Student: Which surface does the binder cover on our target, UPF0235 protein DEP26_05345 from the Parcubacteria group?

The target sequence is: MILTLFVKPNARENAILEWVDKDTLKVSVKATPEKGKANKELIQFLSNEWNIPKSAIVITRGITAKIKQLTISNEYQKQLKQKHPS

The starting nanobody is: QVQLVESGGGLVQAGGSLRLSCAASGSLSNVDIMGWYRQAPGKQRELVAAILSDGQTHYADSVKGRFTISRDNAKNTVYLQMNSLKPGDTAVYYCNLSLYSGSTYGSYWGQGTQVTVSS

The predicted pose of the binder on its target:
Amino acid sequence: MILTLFVKPNARENAILEWVDKDTLKVSVKATPEKGKANKELIQFLSNEWNIPKSAIVITRGITAKIKQLTISNEYQKQLKQKHPS
Amino acid sequence: QVQLVESGGGLVQAGGSLRLSCAASGSLSNVDIMGWYRQAPGKQRELVAAILSDGQTHYADSVKGRFTISRDNAKNTVYLQMNSLKPGDTAVYYCNLSLYSGSTYGSYWGQGTQVTVSS
């Protein structure tokens, strides 16, 4: 499962701000935009939010960018779709 | 709050070009993302292109190399130049803008503009 994320760093809170379409979401993180810190916090936040292991979440494009692609292990794909309000 | 008005849609033959515009008005502090989405009949809405306040851009793979997103910050307007159009690009195109008012997140949609590409 591949997701496109628009990440706003340096925010007041970690949040899923909006599912803009089935594969696109806007997310805020509190961490500064430093390459490794925001990514770690993003992965930890989504792992907790979706109740899936951190190893299931891989940033496959945009490691240093605000626009990222994440690959989610397919075994959790059905679980994520149930959490996405439509 | 914020209002978005799309224009520039229409009917065009395959291989042709169109330029979409989206003018934003209202309380436009801390605009974060402006983007274009499209929805074809019987399909779910999908991301086409987005541009961040820092100029970073993203394109769907299906339009990369053919479409160009740009913004005019002085006019609070985002554009989508669509070249080498294909029948599969036929959809209603929606502008989206997200911003923060203080700490409050806002997301706004335009009414949509129809793009029809004939073979």
């Amino acid at each position: 499962m591949i997701l496109t994320l628009f990440v706003k760093p340096n925010a007041r809170e970690n949040a899923i701000l909006e599912w803009v379409d089935k594969d696109t979401l806007k997310v805020s993180v509190k961490a500064t935009p430093e390459k490794g810190k925001a990514n770690k916090e993003l992965i930890q936040f989504l792992s907790n939010e979706w109740n899936i292991p951190k190893s299931a979440i891989v940033i496959t494009r945009g490691i240093t960018a605000k626009i990222k692609q994440l690959t989610i292990s397919n075994e959790y794909q059905k679980q994520l779709k149930q959490k996405h309000p439509s | 709050q914020v209002q978005l008005v799309e224009s520039g849609g229409g009917l065009v033959q395959a291989g042709g070009s169109l330029r979409l515009s989206c003018a934003a008005s209202g309380s436009l502090s801390n605009v974060d993302i402006m983007g274009w989405y499209r929805q074809a009949p019987g399909k779910q809405r999908e991301l086409v292109a987005a541009i961040l306040s820092d100029g970073q851009t993203h394109y769907a793979d299906s339009v990369k190399g053919r479409f160009t997103i740009s913004r005019d910050n002085a006019k609070n307007t985002v554009y989508l130049q669509m070249n080498s159009l294909k029948p599969g690009d036929t959809a209603v195109y929606y502008c989206n803008l997200s911003l923060y008012s203080g700490s409050t997140y806002g997301s706004y949609w335009g009414q949509g503009t129809q793009v029809t590409v004939s073979s």

Tutor: It covers a face of strands and adjoining loops, where the target's hydrophobic Phe6, Leu17, Val20 and Ile67 lie among charged residues such as Lys8, Glu18, Lys26 and Lys66. Numbering is sequential along each chain, with no antibody scheme. All structures and binding outcomes here are computed, not measured.

Student: With that nanobody as the baseline, would p.Leu52Ile be a gain or a loss for binding?

Tutor: Neither, by prediction. Both isomers at this CDR2 position rest against target Lys66 and Ile67. Binder Asp54 loses its salt bridge to target Lys66 at little apparent cost. The baseline stays.

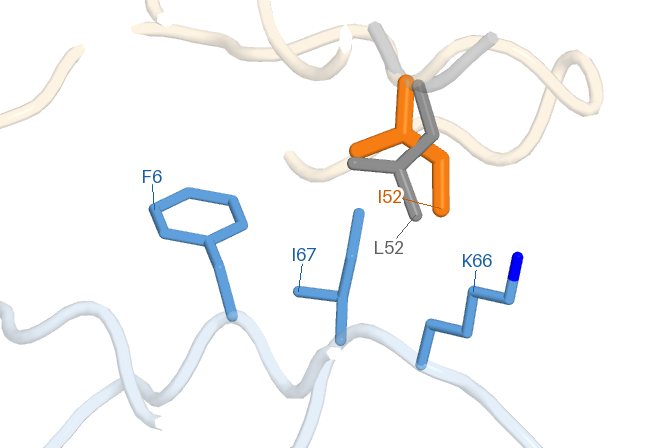
The p.Leu52Ile swap, old side chain gray and new orange, with target Phe6, Lys66 and Ile67 in blue. Dashes in these pictures mark polar contacts in a single prediction; the description keeps to bonds found in a majority of the models.

Student: What are p.His58Leu and p.Asn96Glu together likely to do to binding?

Tutor: Likely diminish it, so neither is kept. In CDR2, Leu58 trades target Thr4 for Phe6, while binder Asp54 and Gln56 lose their bonds to target Lys66. In CDR3, Glu96 turns a hydrogen bond with target Lys26 into a salt bridge, but approaches the target's negative Glu18. Either swap could be responsible.

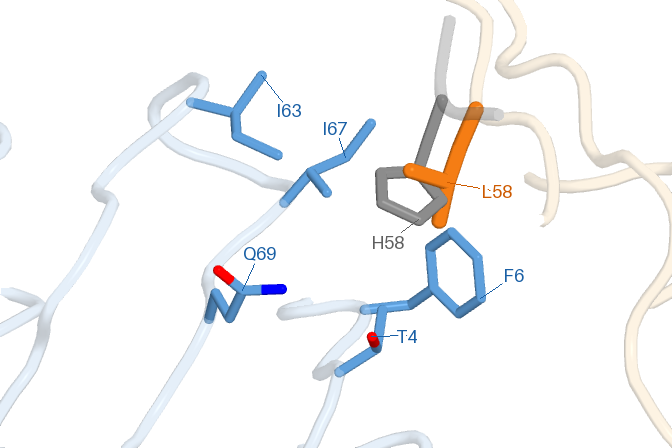
The p.His58Leu swap near target Thr4, Phe6 and Ile67.

Student: Does p.Ile33Val with p.Gln56Glu hurt binding?

Tutor: No, it is predicted to help, and this mutant becomes the baseline. The smaller Val33 in CDR1 keeps target Phe6 but leaves Lys26. Glu56 in CDR2 lies along target Ala65, Lys66 and Ile67, adding a hydrogen bond to the Ile67 backbone. That closer fit may explain the gain, though the pair doesn't separate their effects.

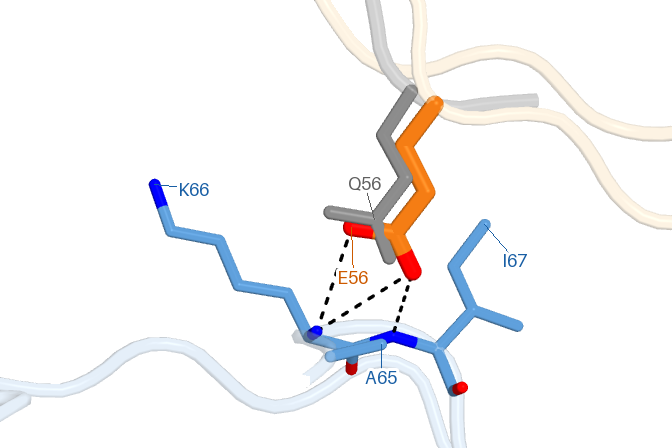
The p.Gln56Glu swap beside target Ala65, Lys66 and Ile67.

Student: Is the p.Ser107Thr mutant worth pursuing?

Tutor: No, its predicted binding is far worse. This CDR3 residue still hydrogen-bonds to target Glu18 and now presses against it, while binder Tyr105 loses hold of that glutamate. The extra methyl may crowd a tight polar site.

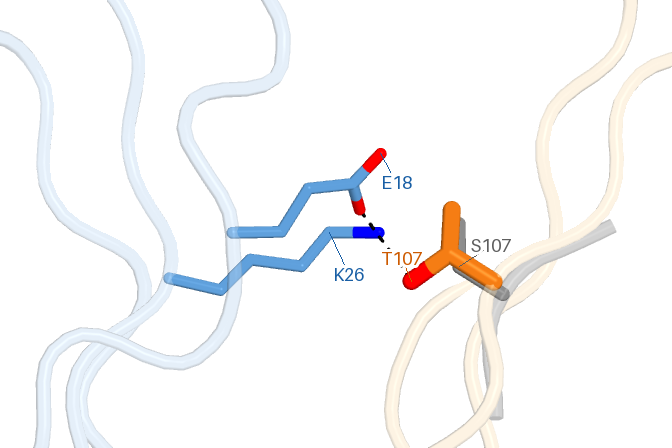
The p.Ser107Thr swap with target Glu18 and Lys26.

Student: What consequence does p.Asn96Thr have?

Tutor: Modelled binding becomes much weaker. Baseline Asn96 only grazes target Val20, and the mutant cannot be placed reliably, so contacts don't explain this. A branched side chain might disturb the base of CDR3.

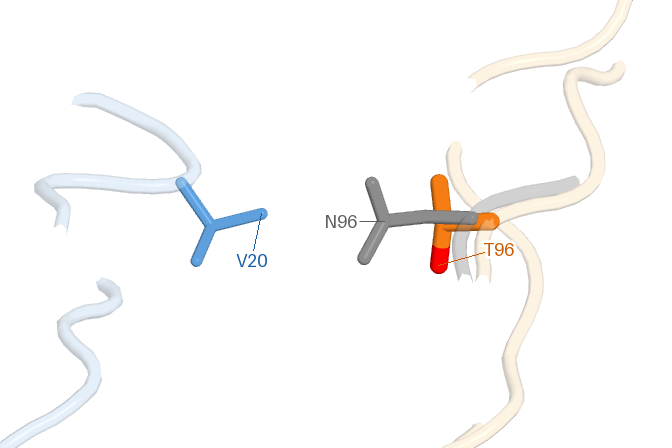
The p.Asn96Thr mutant laid onto the earlier pose, near target Val20.

Student: Is p.Ser107His better, worse or the same as the baseline?

Tutor: Far worse, by prediction. Serine hydrogen-bonds to target Glu18, whereas histidine yields no trustworthy arrangement of the complex. As with threonine, space may be short. The binder keeps Ser107.

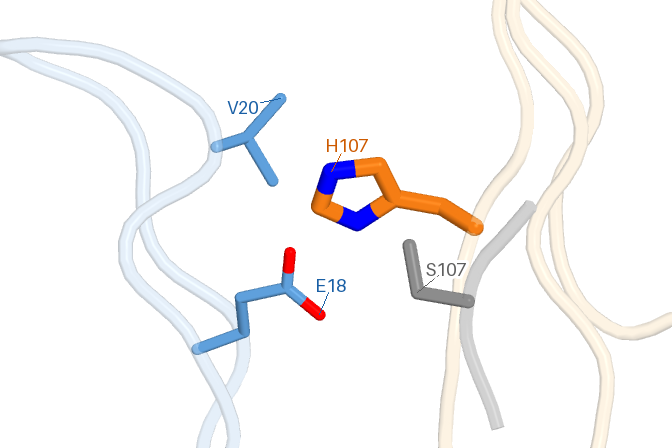
The p.Ser107His swap with target Glu18 and Val20.

Student: Would p.Ala50Val plus p.Thr57Val be a gain or a loss?

Tutor: A predicted loss, so both CDR2 swaps are dropped. Position 50 still meets target Phe6, position 57 still skims target Ile67, and binder His58 loses contact with target Gln69. Added bulk might shift CDR2, but neither swap is singled out.

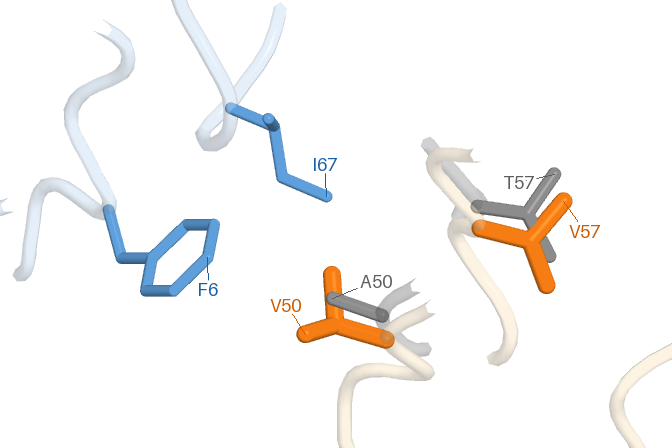
The p.Ala50Val and p.Thr57Val swaps near target Phe6 and Ile67.

Student: What's p.Ser103Asn likely to do?

Tutor: Likely nothing, and serine stays. Asparagine in CDR3 leans on target Arg12, which serine hardly reaches, but touching a flexible side chain may be worth little.

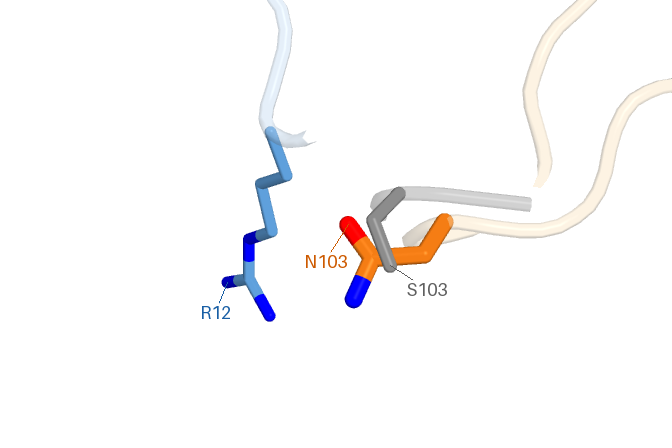
The p.Ser103Asn swap beside target Arg12.

Student: Does p.Tyr105Asn hurt binding?

Tutor: No, predicted binding improves, making this the baseline. The CDR3 tyrosine contacts target Leu17, Glu18 and Lys26, whereas asparagine scarcely reaches the surface. Elsewhere, binder Asp32 and Arg45 gain salt bridges to target Lys8 and Asp21 respectively, while binder Leu47 lets go of target Phe6 and Asp21. Removing the ring may let the nanobody settle differently.

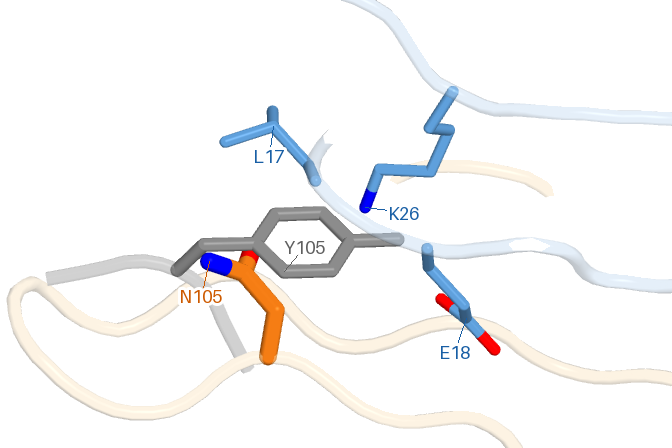
The p.Tyr105Asn swap with target Leu17, Glu18 and Lys26.

Student: Is p.Asn96His worth pursuing?

Tutor: Not for binding, which is predicted to be about unchanged. Histidine meets target Val20 more fully and binder Tyr100 reaches target Leu17, but binder Trp109 leaves target Asp21. These may cancel, and asparagine stays.

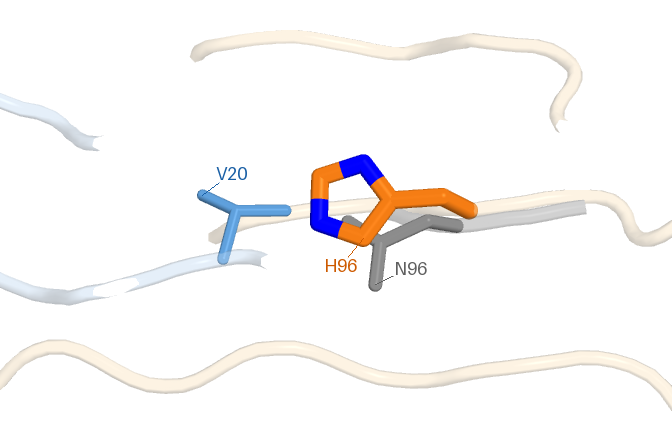
The p.Asn96His swap beside target Val20.

Student: What consequence does p.Tyr100Phe have?

Tutor: Computed binding becomes stronger, and the baseline takes this CDR3 swap. Tyrosine rests only on target Lys8, while phenylalanine nestles among Phe6, Val7, Lys8, Leu17 and Lys26. Without a hydroxyl, the ring is probably easier to bury. The binder's Gly106 backbone also bonds to target Lys26, although binder Asp32 loses its salt bridges to both lysines.

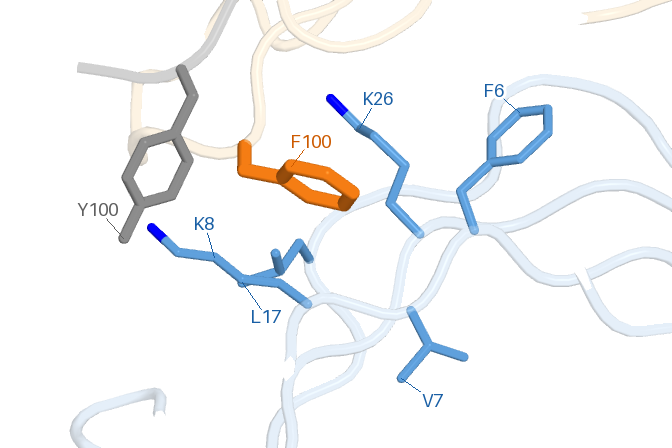
The p.Tyr100Phe swap among target Phe6, Val7, Lys8, Leu17 and Lys26.

Student: Is p.Ser98Thr with p.Ser107Asp better, worse or the same?

Tutor: Far worse in the prediction. In CDR3, position 98 stays against target Lys26, but Asp107 replaces a hydrogen bond to target Glu18 with a neighboring negative charge. Repulsion is a plausible cause, though Thr98 may contribute. Both serines stay.

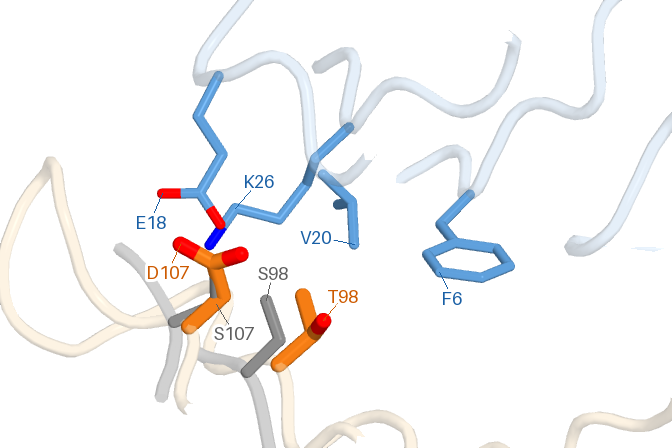
The p.Ser98Thr and p.Ser107Asp swaps near target Glu18 and Lys26.

Student: Would p.Val33Ile with p.Phe100Tyr be a gain or a loss?

Tutor: An expected loss, so the baseline stands. Binder Ile33 regains target Lys26, but Tyr100 retreats to target Lys8 alone, and the binder's Gly106 bond disappears as its Asp32 salt bridges return. This fits the earlier preference for phenylalanine.

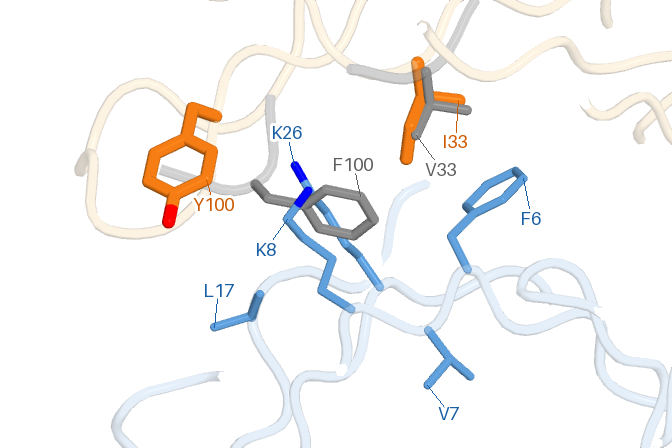
The p.Val33Ile and p.Phe100Tyr swaps near target Phe6, Lys8 and Lys26.

Student: What are p.Tyr59Gly and p.Phe100Leu likely to do?

Tutor: Likely very little, and neither is kept. Position 59 in CDR2 loses its backbone hydrogen bond to target Arg61, and Leu100 finds no lasting contact. Perhaps polar contacts compensate: binder Asp32 pairs with target Lys8 and Lys26, and binder Ser98 bonds to target Glu18.

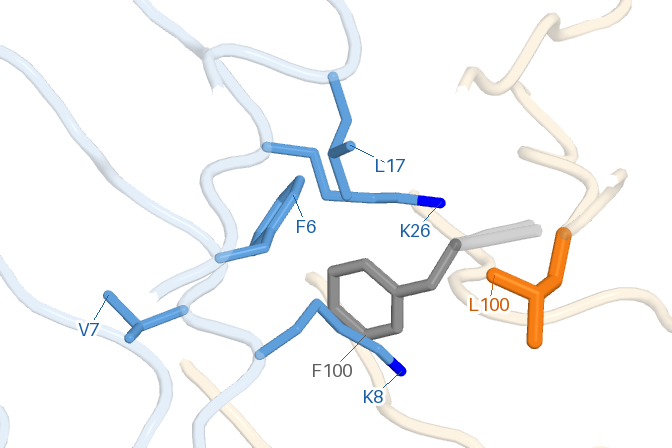
The p.Phe100Leu swap with target Phe6, Lys8, Leu17 and Lys26.

Student: Does p.Val33Ile alone hurt binding?

Tutor: No, predicted binding is essentially unchanged, and valine stays. Isoleucine keeps target Phe6 and adds Lys26, which loses its bond to binder Gly106. This points to tyrosine as the liability when p.Val33Ile comes with p.Phe100Tyr.

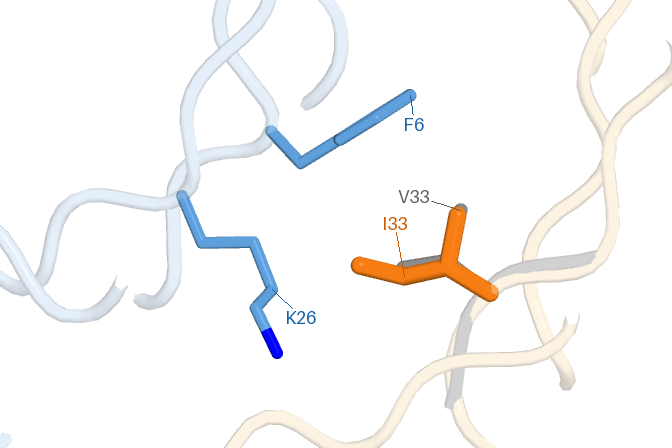
The p.Val33Ile swap beside target Phe6 and Lys26.

Student: Is p.Ala50Lys with p.Phe100Asp worth pursuing?

Tutor: No, it is expected to bind far worse. Both baseline residues touch target Phe6, and the mutant has no dependable docked structure. Charges beside that hydrophobic ring are probably costly, but the blame can't be divided.

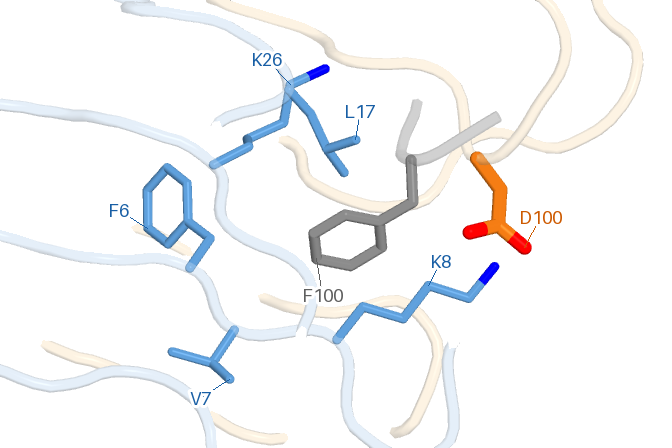
The p.Phe100Asp swap laid onto the earlier pose, near target Phe6, Lys8 and Leu17.

Student: What consequence does p.Tyr59Met have?

Tutor: Essentially none is predicted, so tyrosine stays. The backbone bond to target Arg61 goes, as does binder Gly106's to target Lys26, while binder His58 exchanges target Thr4 for Gln69. Those bonds appear dispensable here.

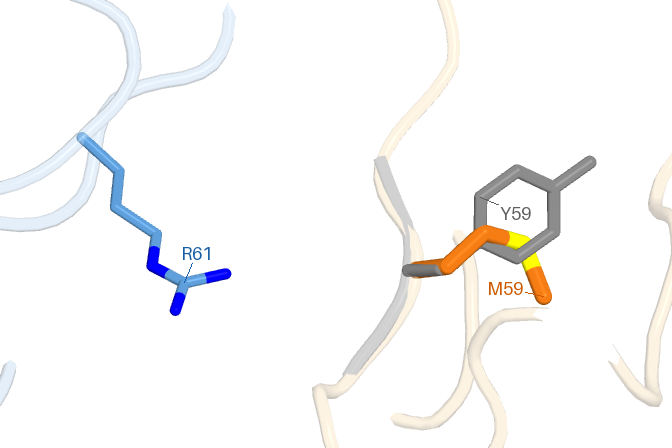
The p.Tyr59Met swap near target Arg61.

Student: Is p.His58Thr better, worse or the same?

Tutor: About the same, as modelled, and it isn't adopted. The smaller threonine keeps target Ile67 and gives up Thr4, suggesting that the latter contact adds little.

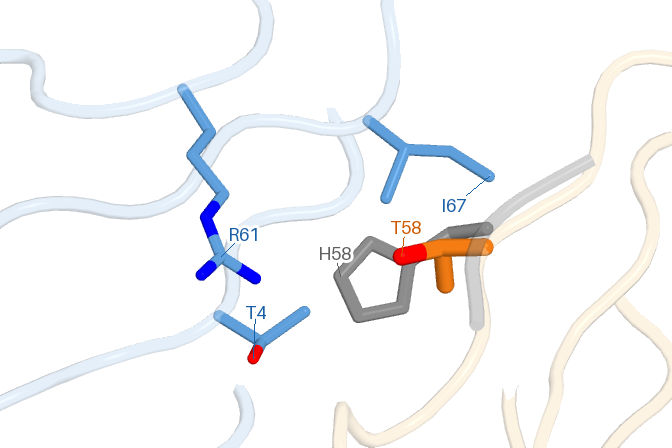
The p.His58Thr swap with target Thr4, Arg61 and Ile67.

Student: Would p.Tyr59Leu be a gain or a loss?

Tutor: Neither, by prediction, so the baseline holds. The backbone bond to target Arg61 goes again, and binder His58 leaves target Thr4. Position 59 seems to carry little of the interface.

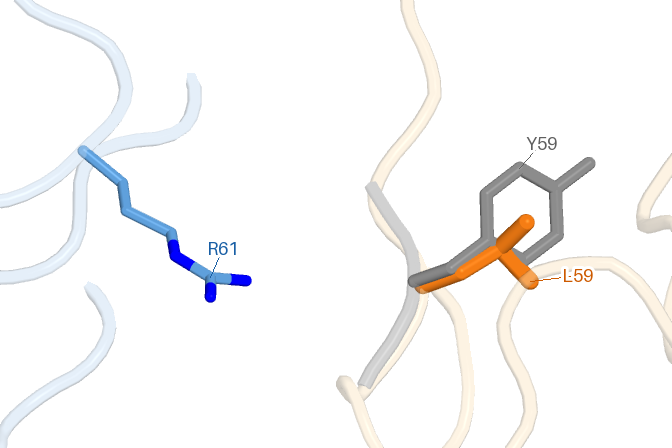
The p.Tyr59Leu swap near target Arg61.

Student: Which design is best overall?

Tutor: The one carrying p.Ile33Val, p.Gln56Glu, p.Tyr100Phe and p.Tyr105Asn. It is predicted to bind far better than the start, with a confidently modelled interface.

Its sequence is: QVQLVESGGGLVQAGGSLRLSCAASGSLSNVDVMGWYRQAPGKQRELVAAILSDGETHYADSVKGRFTISRDNAKNTVYLQMNSLKPGDTAVYYCNLSLFSGSTNGSYWGQGTQVTVSS

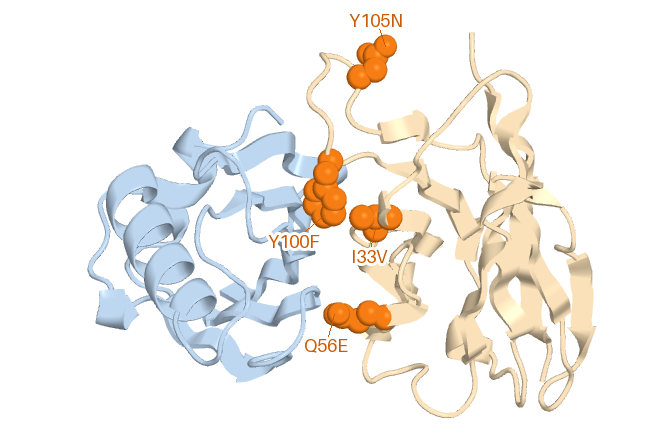
The final complex, target pale blue and binder pale orange, with side chains that differ from the start as orange spheres.

Student: What does this target want from a binder?

Tutor: The predictions favor nonpolar cover for target Phe6: valine or isoleucine at binder position 33, small alanine at 50, and phenylalanine over tyrosine at 100, although leucine is tolerated alongside Gly59. Along target Ala65 to Ile67, they favor binder Glu56, introduced only together with Val33, and leucine or isoleucine at 52. In CDR3, they prefer a small serine at 107 bonding to target Glu18, and asparagine over tyrosine at 105.

Binder positions 59 and 103 look permissive. The predictions disfavor larger or acidic residues at 107, threonine at 96, and charges placed together at 50 and 100.